# Tuning a minibinder against a helix-turn-helix domain-containing protein

The binder covers a largely helical surface of its target, a helix-turn-helix domain-containing protein, where leucines and phenylalanines lie among acidic side chains and adjoining loops.

Target sequence: MNAALFTHSELLACEGLGLAPILMRKDEIINLKTAVHVTGRSEKTIRNWCKEFGIGVQPCPGAPLEISAPALEMVRHGDVAALELLREGKRNHPRVRRVFEHLGLP

Starting binder, 78 residues with two interface helices: SNLTPEQARFYSGLQGRAAHGFNQNARNLDHLDAYRRRKEAAGSPPEDVRDVKEAMERTRAKMEILRKALAFLAMLLA

The predicted pose of the binder on its target:
């Protein structure tokens, strides 16, 4: 193996190759209580989905969890194809739009 | 290891974060693959599956880069 395959910059860039959080508009954000209510799932389940699928974030230490309502709907229905399109920013794709329309979001 | 203690802490931190990123992508790949299998078993049109397969390829590419970086970091930190 070539020992010079990675520069310092290239190693730092690897931090960006994890699962990117889903970008959320203000009207898409729900809190944990609302997520439990709309899904009928436990807080533990919702928190696990946030970790596993990257659909929620704490904006700073100690802040409440902010969850993407469209992403939560996609996970709840097992629509990982729509979720991946949303993660890639393809909000106009029909699979993504149908979820937004279902939720009454623009 | 030829690293200063500060360098070792820095690269060890990178290793942990890269490993986390690798594991995230591995789980996402598993979810995408399960979805693909379900859609193919249901006879879904090829265009409905294509986006999933493309997402799987992108995920695999990220994992390959992360795998190589982790191997390099393991050698560096040894």
């Amino acid at each position: 193996m070539n020992a010079a395959l990675f520069t310092h910059s290239e190693l730092l860039a690897c931090e960006g190759l994890g699962l990117a959080p889903i970008l959320m508009r203000k009207d898409e954000i729900i809190n944990l209580k609302t997520a439990v209510h709309v899904t009928g799932r436990s807080e533990k389940t919702i928190r696990n989905w946030c970790k596993e699928f990257g659909i929620g974030v704490q904006p700073c230490p100690g802040a409440p969890l902010e969850i993407s309502a469209p992403a939560l709907e996609m996970v709840r229905h097992g629509d990982v194809a729509a979720l991946e399109l949303l993660r890639e920013g393809k909000r106009n794709h029909p699979r993504v739009r149908r979820v937004f329309e279902h939720l009454g979001l623009p | 290891s030829n690293l200063t203690p500060e360098q070792a802490r820095f690269y060890s931190g990178l290793q942990g974060r890269a490993a986390h990123g690798f594991n995230q992508n591995a789980r996402n790949l598993d979810h995408l693959d399960a979805y693909r299998r379900r859609k193919e078993a249901a006879g879904s049109p090829p265009e409905d599956v294509r986006d999933v397969k493309e997402a799987m390829e992108r995920t695999r590419a990220k994992m390959e880069i992360l795998r190589k970086a982790l191997a390099f970091l393991a050698m560096l930190l040894a």

All structures and binding effects here are computed, not measured. Each mutant is made from, and compared with, the template: the best binder up to that point.

## 1. Tyr35Gln

What does Tyr35Gln do in the binder's first helix?

Result: The mutant is predicted to bind much more tightly and becomes the template. Tyrosine rests against target Asp79, Val80 and Ala81, where a loop meets a helix. Glutamine hydrogen-bonds to Asp79 and to the backbone of the other two, which probably explains the gain. Binder His31 and Leu32 also settle against target Val80.

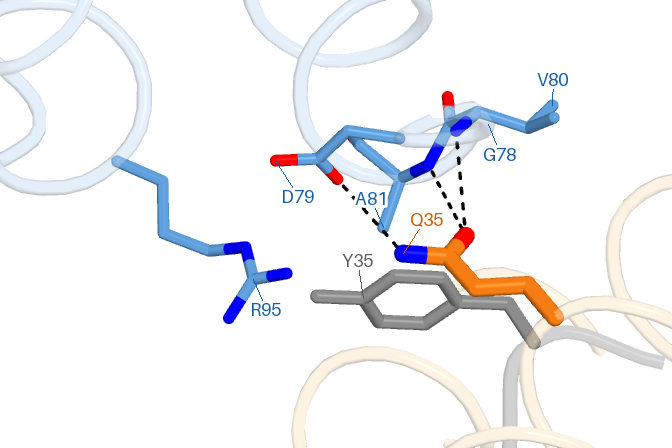
Tyr35Gln, with the old side chain in gray, the new in orange, and target residues including Asp79, Val80 and Ala81 in blue. Each close-up shows one of several predicted models, with close polar atoms joined by dashes; some don't hold up in repeat predictions, and the text doesn't count them.

## 2. Gln35Leu

How does the nonpolar Gln35Leu compare?

Result: It is a far poorer predicted binder, with no reliably modelled complex. Leucine is about glutamine's size, but its side chain cannot hydrogen-bond to target Asp79 or the adjoining backbone, a likely reason for the loss.

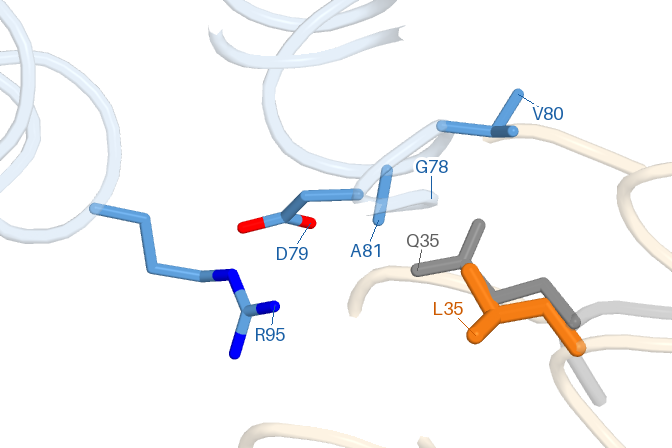
Gln35Leu beside target Asp79, Val80 and Ala81.

## 3. Arg17Gln/Leu32Phe/Leu73Lys

What happens with Arg17Gln/Leu32Phe/Leu73Lys, spanning both helices?

Result: The combination is expected to hurt greatly, and the binder's placement becomes uncertain. In the template, Arg17 forms a salt bridge with target Glu15, Leu32 lies against target Val80 and Ala81, and Leu73 covers target Leu11. A lost charge pair, crowding or a buried lysine could each contribute.

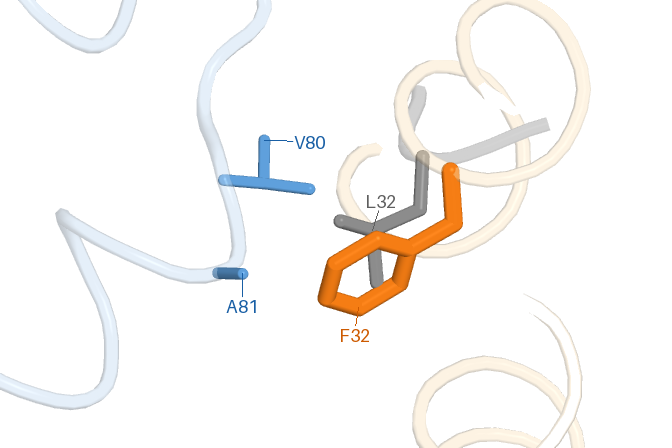
Leu32Phe beside target Val80 and Ala81.

## 4. Gln35Thr

How does a smaller polar residue fare in Gln35Thr?

Result: Predicted binding is much weaker, and no dependable arrangement emerges. Threonine can form hydrogen bonds, but is probably too short to reach both target Asp79 and the neighboring backbone as glutamine does.

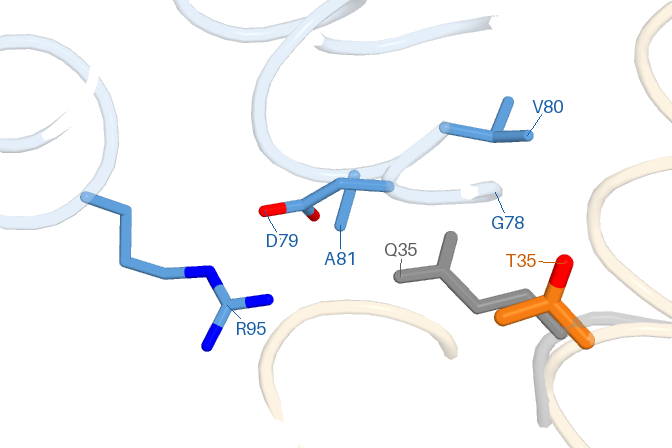
Gln35Thr near target Asp79, Val80 and Ala81.

## 5. Asn28Ile

What follows from Asn28Ile in the first helix?

Result: This mutation is predicted to boost binding and is carried forward. Asparagine touches target Leu19 and hydrogen-bonds to target Glu84. Isoleucine gives up that bond but lies against both residues and reaches target Phe53. Covering this partly hydrophobic patch appears to be worth more than the polar contact.

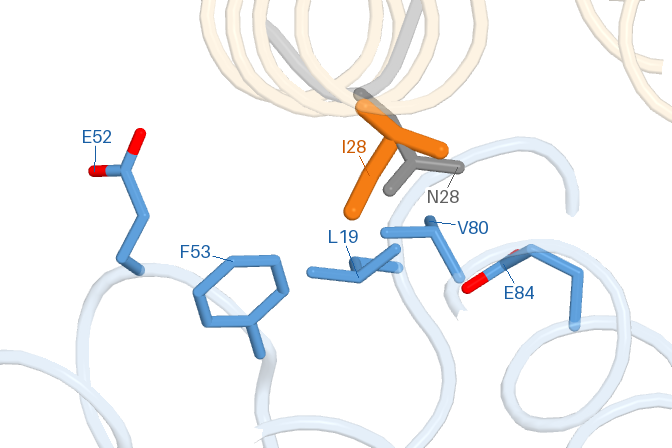
Asn28Ile among target Leu19, Phe53 and Glu84.

## 6. Arg27Glu

What does the charge reversal Arg27Glu do next door?

Result: The mutant is predicted to bind more weakly. Binder Arg27 forms a salt bridge with target Glu52, whereas glutamate puts two negative charges close together, presumably turning attraction into repulsion.

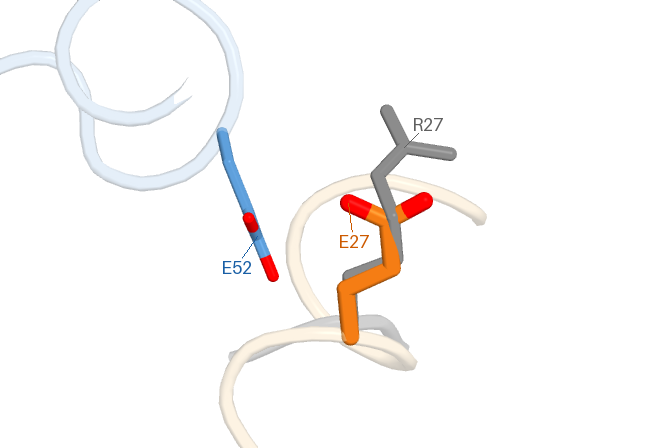
Arg27Glu beside target Glu52.

## 7. Ile28Tyr

How does an aromatic ring fare in Ile28Tyr?

Result: It is predicted to diminish binding sharply, leaving no trustworthy model of the complex. Isoleucine fits among target Leu19, Phe53 and Glu84, a space that may be too tight for tyrosine.

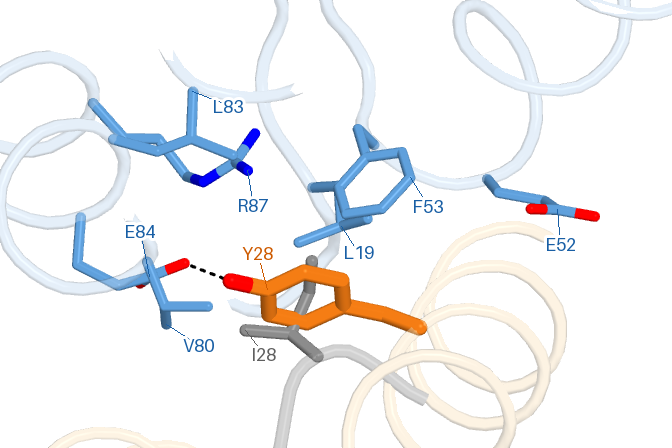
Ile28Tyr among target Leu19, Phe53 and Glu84.

## 8. Lys62Arg

What does Lys62Arg change in the second helix?

Result: Predicted binding is about the same, and the template keeps lysine. Lysine only grazes target Leu17 and Glu88, while arginine rests on Leu17 and forms salt bridges with target Glu84 and Glu88. Binder Leu14 loses touch with target Leu11, but the contacts do not clearly explain the tie.

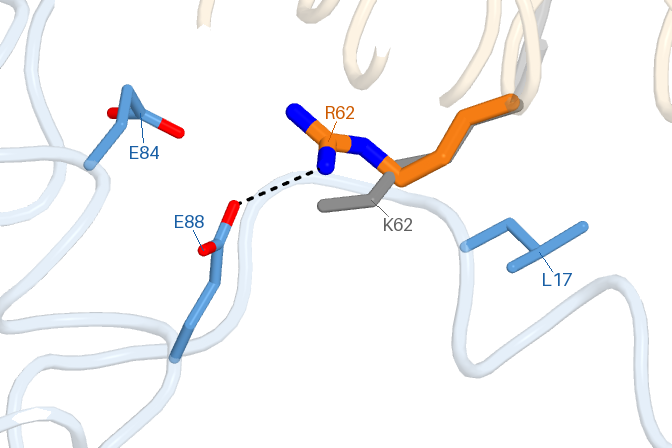
Lys62Arg near target Leu17, Glu84 and Glu88.

## 9. Ile28Gln

What is the effect of an amide side chain in Ile28Gln?

Result: The mutant is a much poorer predicted binder. Glutamine touches target Leu19 and hydrogen-bonds to target Glu84, but misses target Phe53, again suggesting that nonpolar packing matters here. Asparagine makes the same contacts, so they do not fully explain the size of the drop.

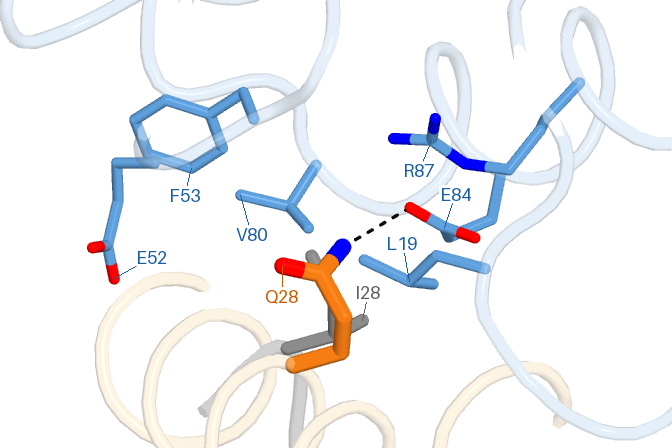
Ile28Gln among target Leu19, Phe53 and Glu84.

## 10. Lys62Val

How does the short, branched residue of Lys62Val perform?

Result: It is expected to hurt binding. Valine loses lysine's light contact with target Leu17 and Glu88, and binder Leu66 parts from target Cys14. Its shorter reach or weaker preference for helices may be responsible.

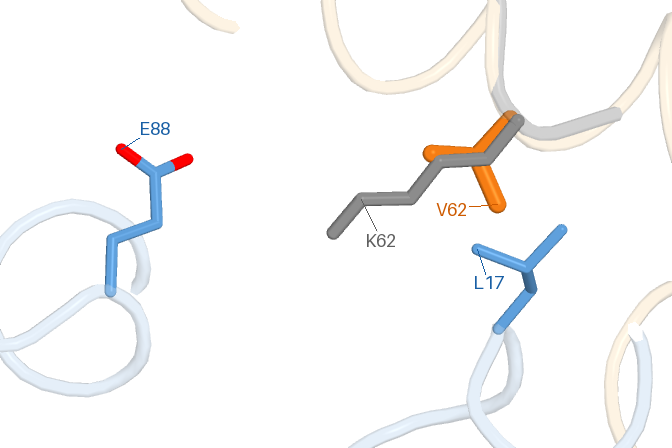
Lys62Val with target Leu17 and Glu88.

## 11. Tyr11Thr/Ile28Phe/Val52Phe

What comes of redistributing aromatic rings with Tyr11Thr/Ile28Phe/Val52Phe?

Result: The mutant is predicted to bind far more weakly and cannot be placed with confidence. In the template, Tyr11 brushes target His8 and Leu11, Ile28 fills the patch by target Phe53, and Val52 meets target Ala81. Either phenylalanine could crowd the interface, though no single mutation can be blamed.

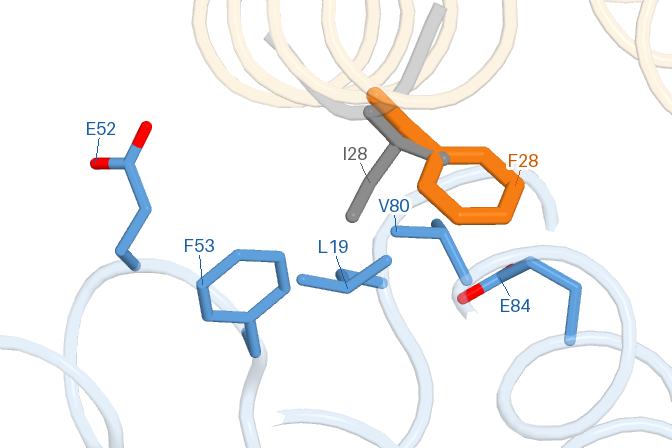
Ile28Phe, laid onto the earlier design's pose, near target Leu19, Phe53 and Glu84.

## 12. Ala18Leu/Lys39Glu/Lys68Gln

What do the widely spaced mutations Ala18Leu/Lys39Glu/Lys68Gln do together?

Result: They give a better predicted binder, and all three enter the template. Binder Leu18 reaches target Cys14 and Glu15, where alanine has no lasting contact. Binder Glu39 replaces a like-charge encounter with target Arg95 by a salt bridge, although it sits near target Asp79. Binder Gln68 keeps the contact with target Phe6 and adds target Ala4. Better packing and charge matching are both plausible causes.

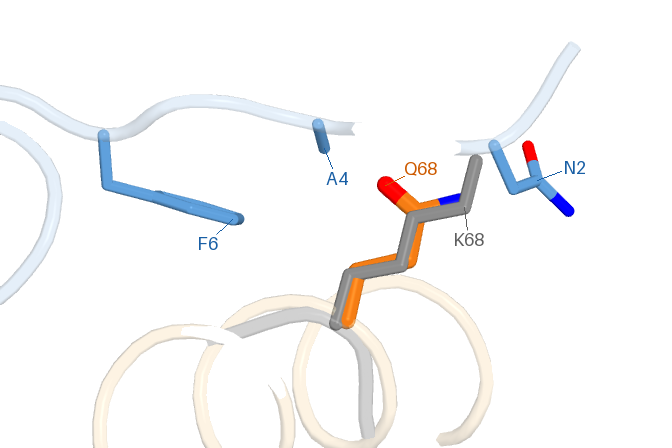
Lys68Gln beside target Asn2, Ala4 and Phe6.

## 13. Leu18Val/Asp48Gly/Glu64Met

How does Leu18Val/Asp48Gly/Glu64Met compare?

Result: Predicted binding hardly moves, so the template stands. Binder Val18 only skims target Cys14, and position 64 stays off the target. Binder Gly48 loses the salt bridges to target Arg95 and Arg98 but keeps its backbone hydrogen bond to Arg95. The lost contacts may be minor, or the effects may cancel.

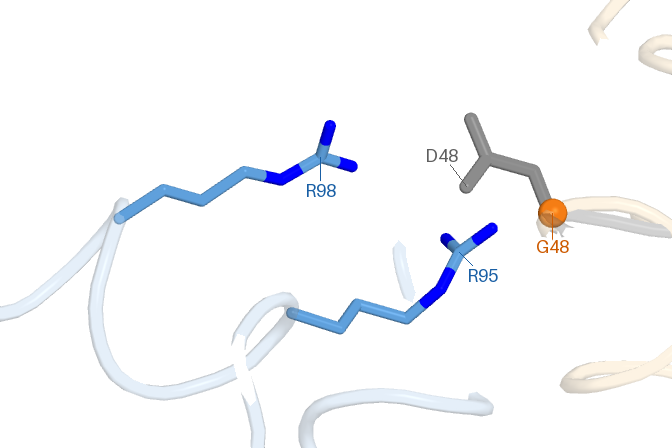
Asp48Gly near target Arg95 and Arg98.

## 14. His31Leu/Leu32Lys/Leu66Trp

What is the outcome of His31Leu/Leu32Lys/Leu66Trp?

Result: The set is predicted to diminish binding greatly. Binder Leu31 lacks histidine's hydrogen bond to target Glu52, Lys32 trades contact with target Ala81 for a salt bridge to target Glu84, and Trp66 hydrogen-bonds to the backbone of target Cys14. Meanwhile, binder Gln24 and Asn25 lose their bonds to the backbone of target Leu19 and Leu17, and binder Ile28 leaves target Leu19. The new side chains may together push the first helix out of position.

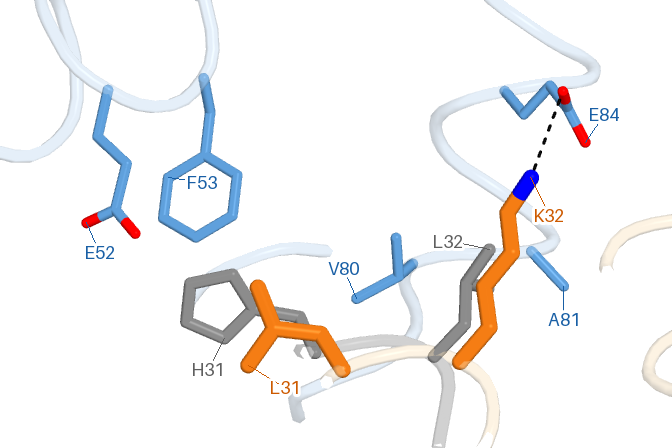
His31Leu/Leu32Lys near target Glu52, Phe53, Val80 and Glu84.

## 15. Phe10His

What does Phe10His do early in the first helix?

Result: Little change in binding is expected, and phenylalanine stays. It touches target His8 and Leu12, while the more polar histidine touches only His8, suggesting that the Leu12 contact adds little.

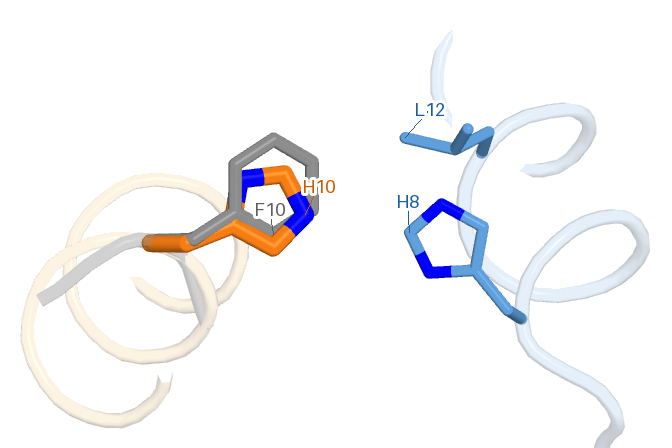
Phe10His beside target His8 and Leu12.

## 16. Leu18Val

What does Leu18Val do alone?

Result: The mutant is a comparable predicted binder and is not adopted. Valine gives up most of leucine's packing against target Cys14 and Glu15, while binder Arg17 regains its packing against that glutamate, perhaps compensating.

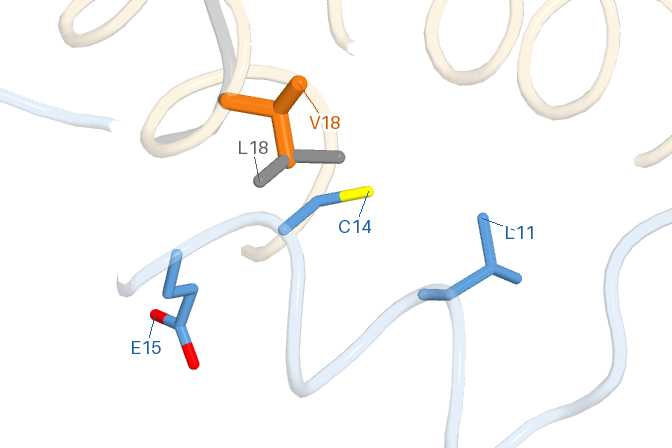
Leu18Val near target Leu11, Cys14 and Glu15.

## 17. Asp48Gln

What happens when Asp48Gln removes a charge from the second helix?

Result: Predicted binding holds steady, and the template keeps aspartate. The salt bridges to target Arg95 and Arg98 disappear, but the binder's backbone still hydrogen-bonds to Arg95. As with glycine, this suggests that the charge is dispensable.

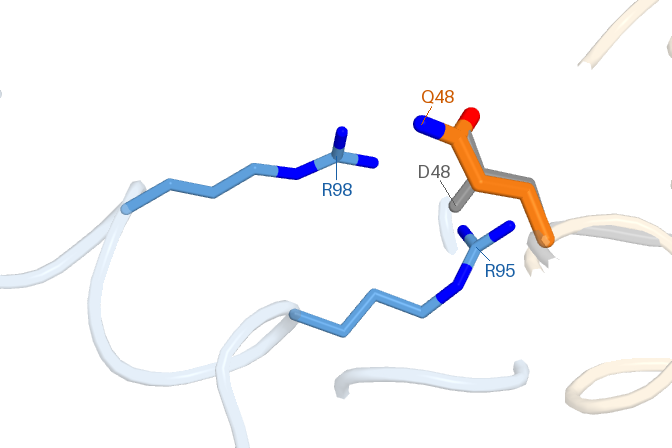
Asp48Gln near target Arg95 and Arg98.

## 18. Gln68Lys

What does restoring lysine with Gln68Lys do?

Result: It is expected neither to help nor to hurt, and glutamine remains. Both side chains lie against target Ala4 and Phe6. The gain in mutant 12 therefore probably comes from Ala18Leu, Lys39Glu or both.

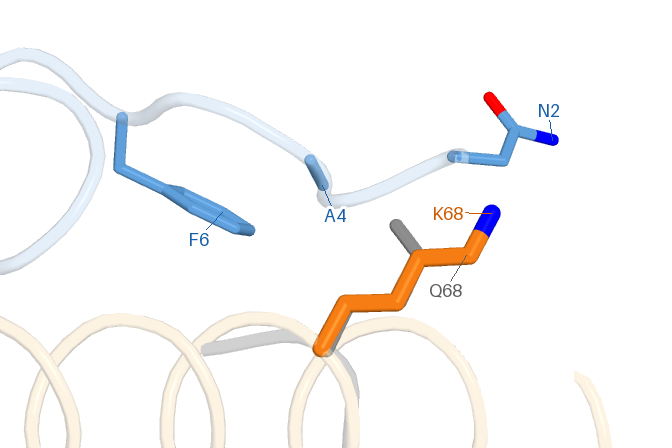
Gln68Lys beside target Asn2, Ala4 and Phe6.

## 19. Asp48Gln/Glu64Tyr/Gln68Asn

How does Asp48Gln/Glu64Tyr/Gln68Asn fare along the second helix?

Result: The mutant is predicted to bind about as tightly as the template, which is retained. Binder Gln48 again keeps only the backbone bond to target Arg95, Tyr64 finds no steady partner, and Asn68 still touches target Ala4 and Phe6. These positions appear tolerant.

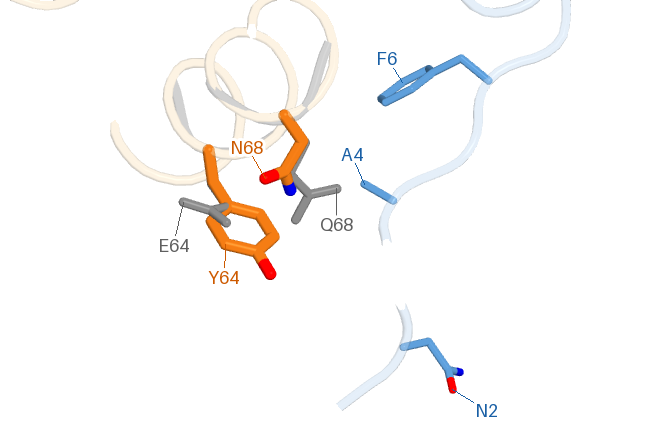
Glu64Tyr/Gln68Asn with target Asn2, Ala4 and Phe6.

## What does this target want from a binder?

The best design overall is mutant 12, which carries Ala18Leu/Asn28Ile/Tyr35Gln/Lys39Glu/Lys68Gln relative to the start. It is predicted to bind far more tightly than the starting binder, with a confidently modelled interface.

Final sequence: SNLTPEQARFYSGLQGRLAHGFNQNARILDHLDAQRRREEAAGSPPEDVRDVKEAMERTRAKMEILRQALAFLAMLLA

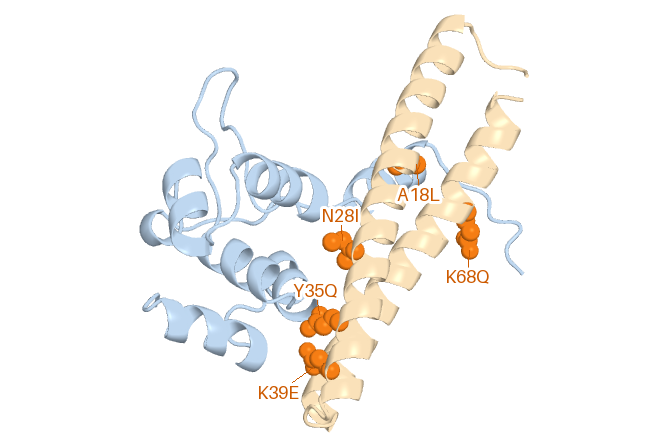
The final complex, with the target in pale blue, the binder in pale orange and side chains that differ from the start as orange spheres.

The predictions most clearly favor two first-helix residues: glutamine at 35, hydrogen-bonding to target Asp79 and the backbone of target Val80 and Ala81, and a compact, nonpolar isoleucine at 28, against target Leu19 and Phe53. They also prefer arginine to glutamate at binder position 27, opposite target Glu52, and lysine or arginine to valine at 62. Binder Leu18 and Glu39 belong to a favorable combination, though neither has a demonstrated benefit alone.

The modelled interface also includes hydrophobic packing on target Phe6, Leu11 and Leu17, and hydrogen bonds from binder Gln24, Asn25 and His31. Binder positions 10, 48, 64 and 68 tolerate the substitutions tried, and extra salt bridges do not reliably improve predicted binding. Above all, the predictions argue against leucine or threonine at binder position 35, and against aromatic or amide side chains at 28.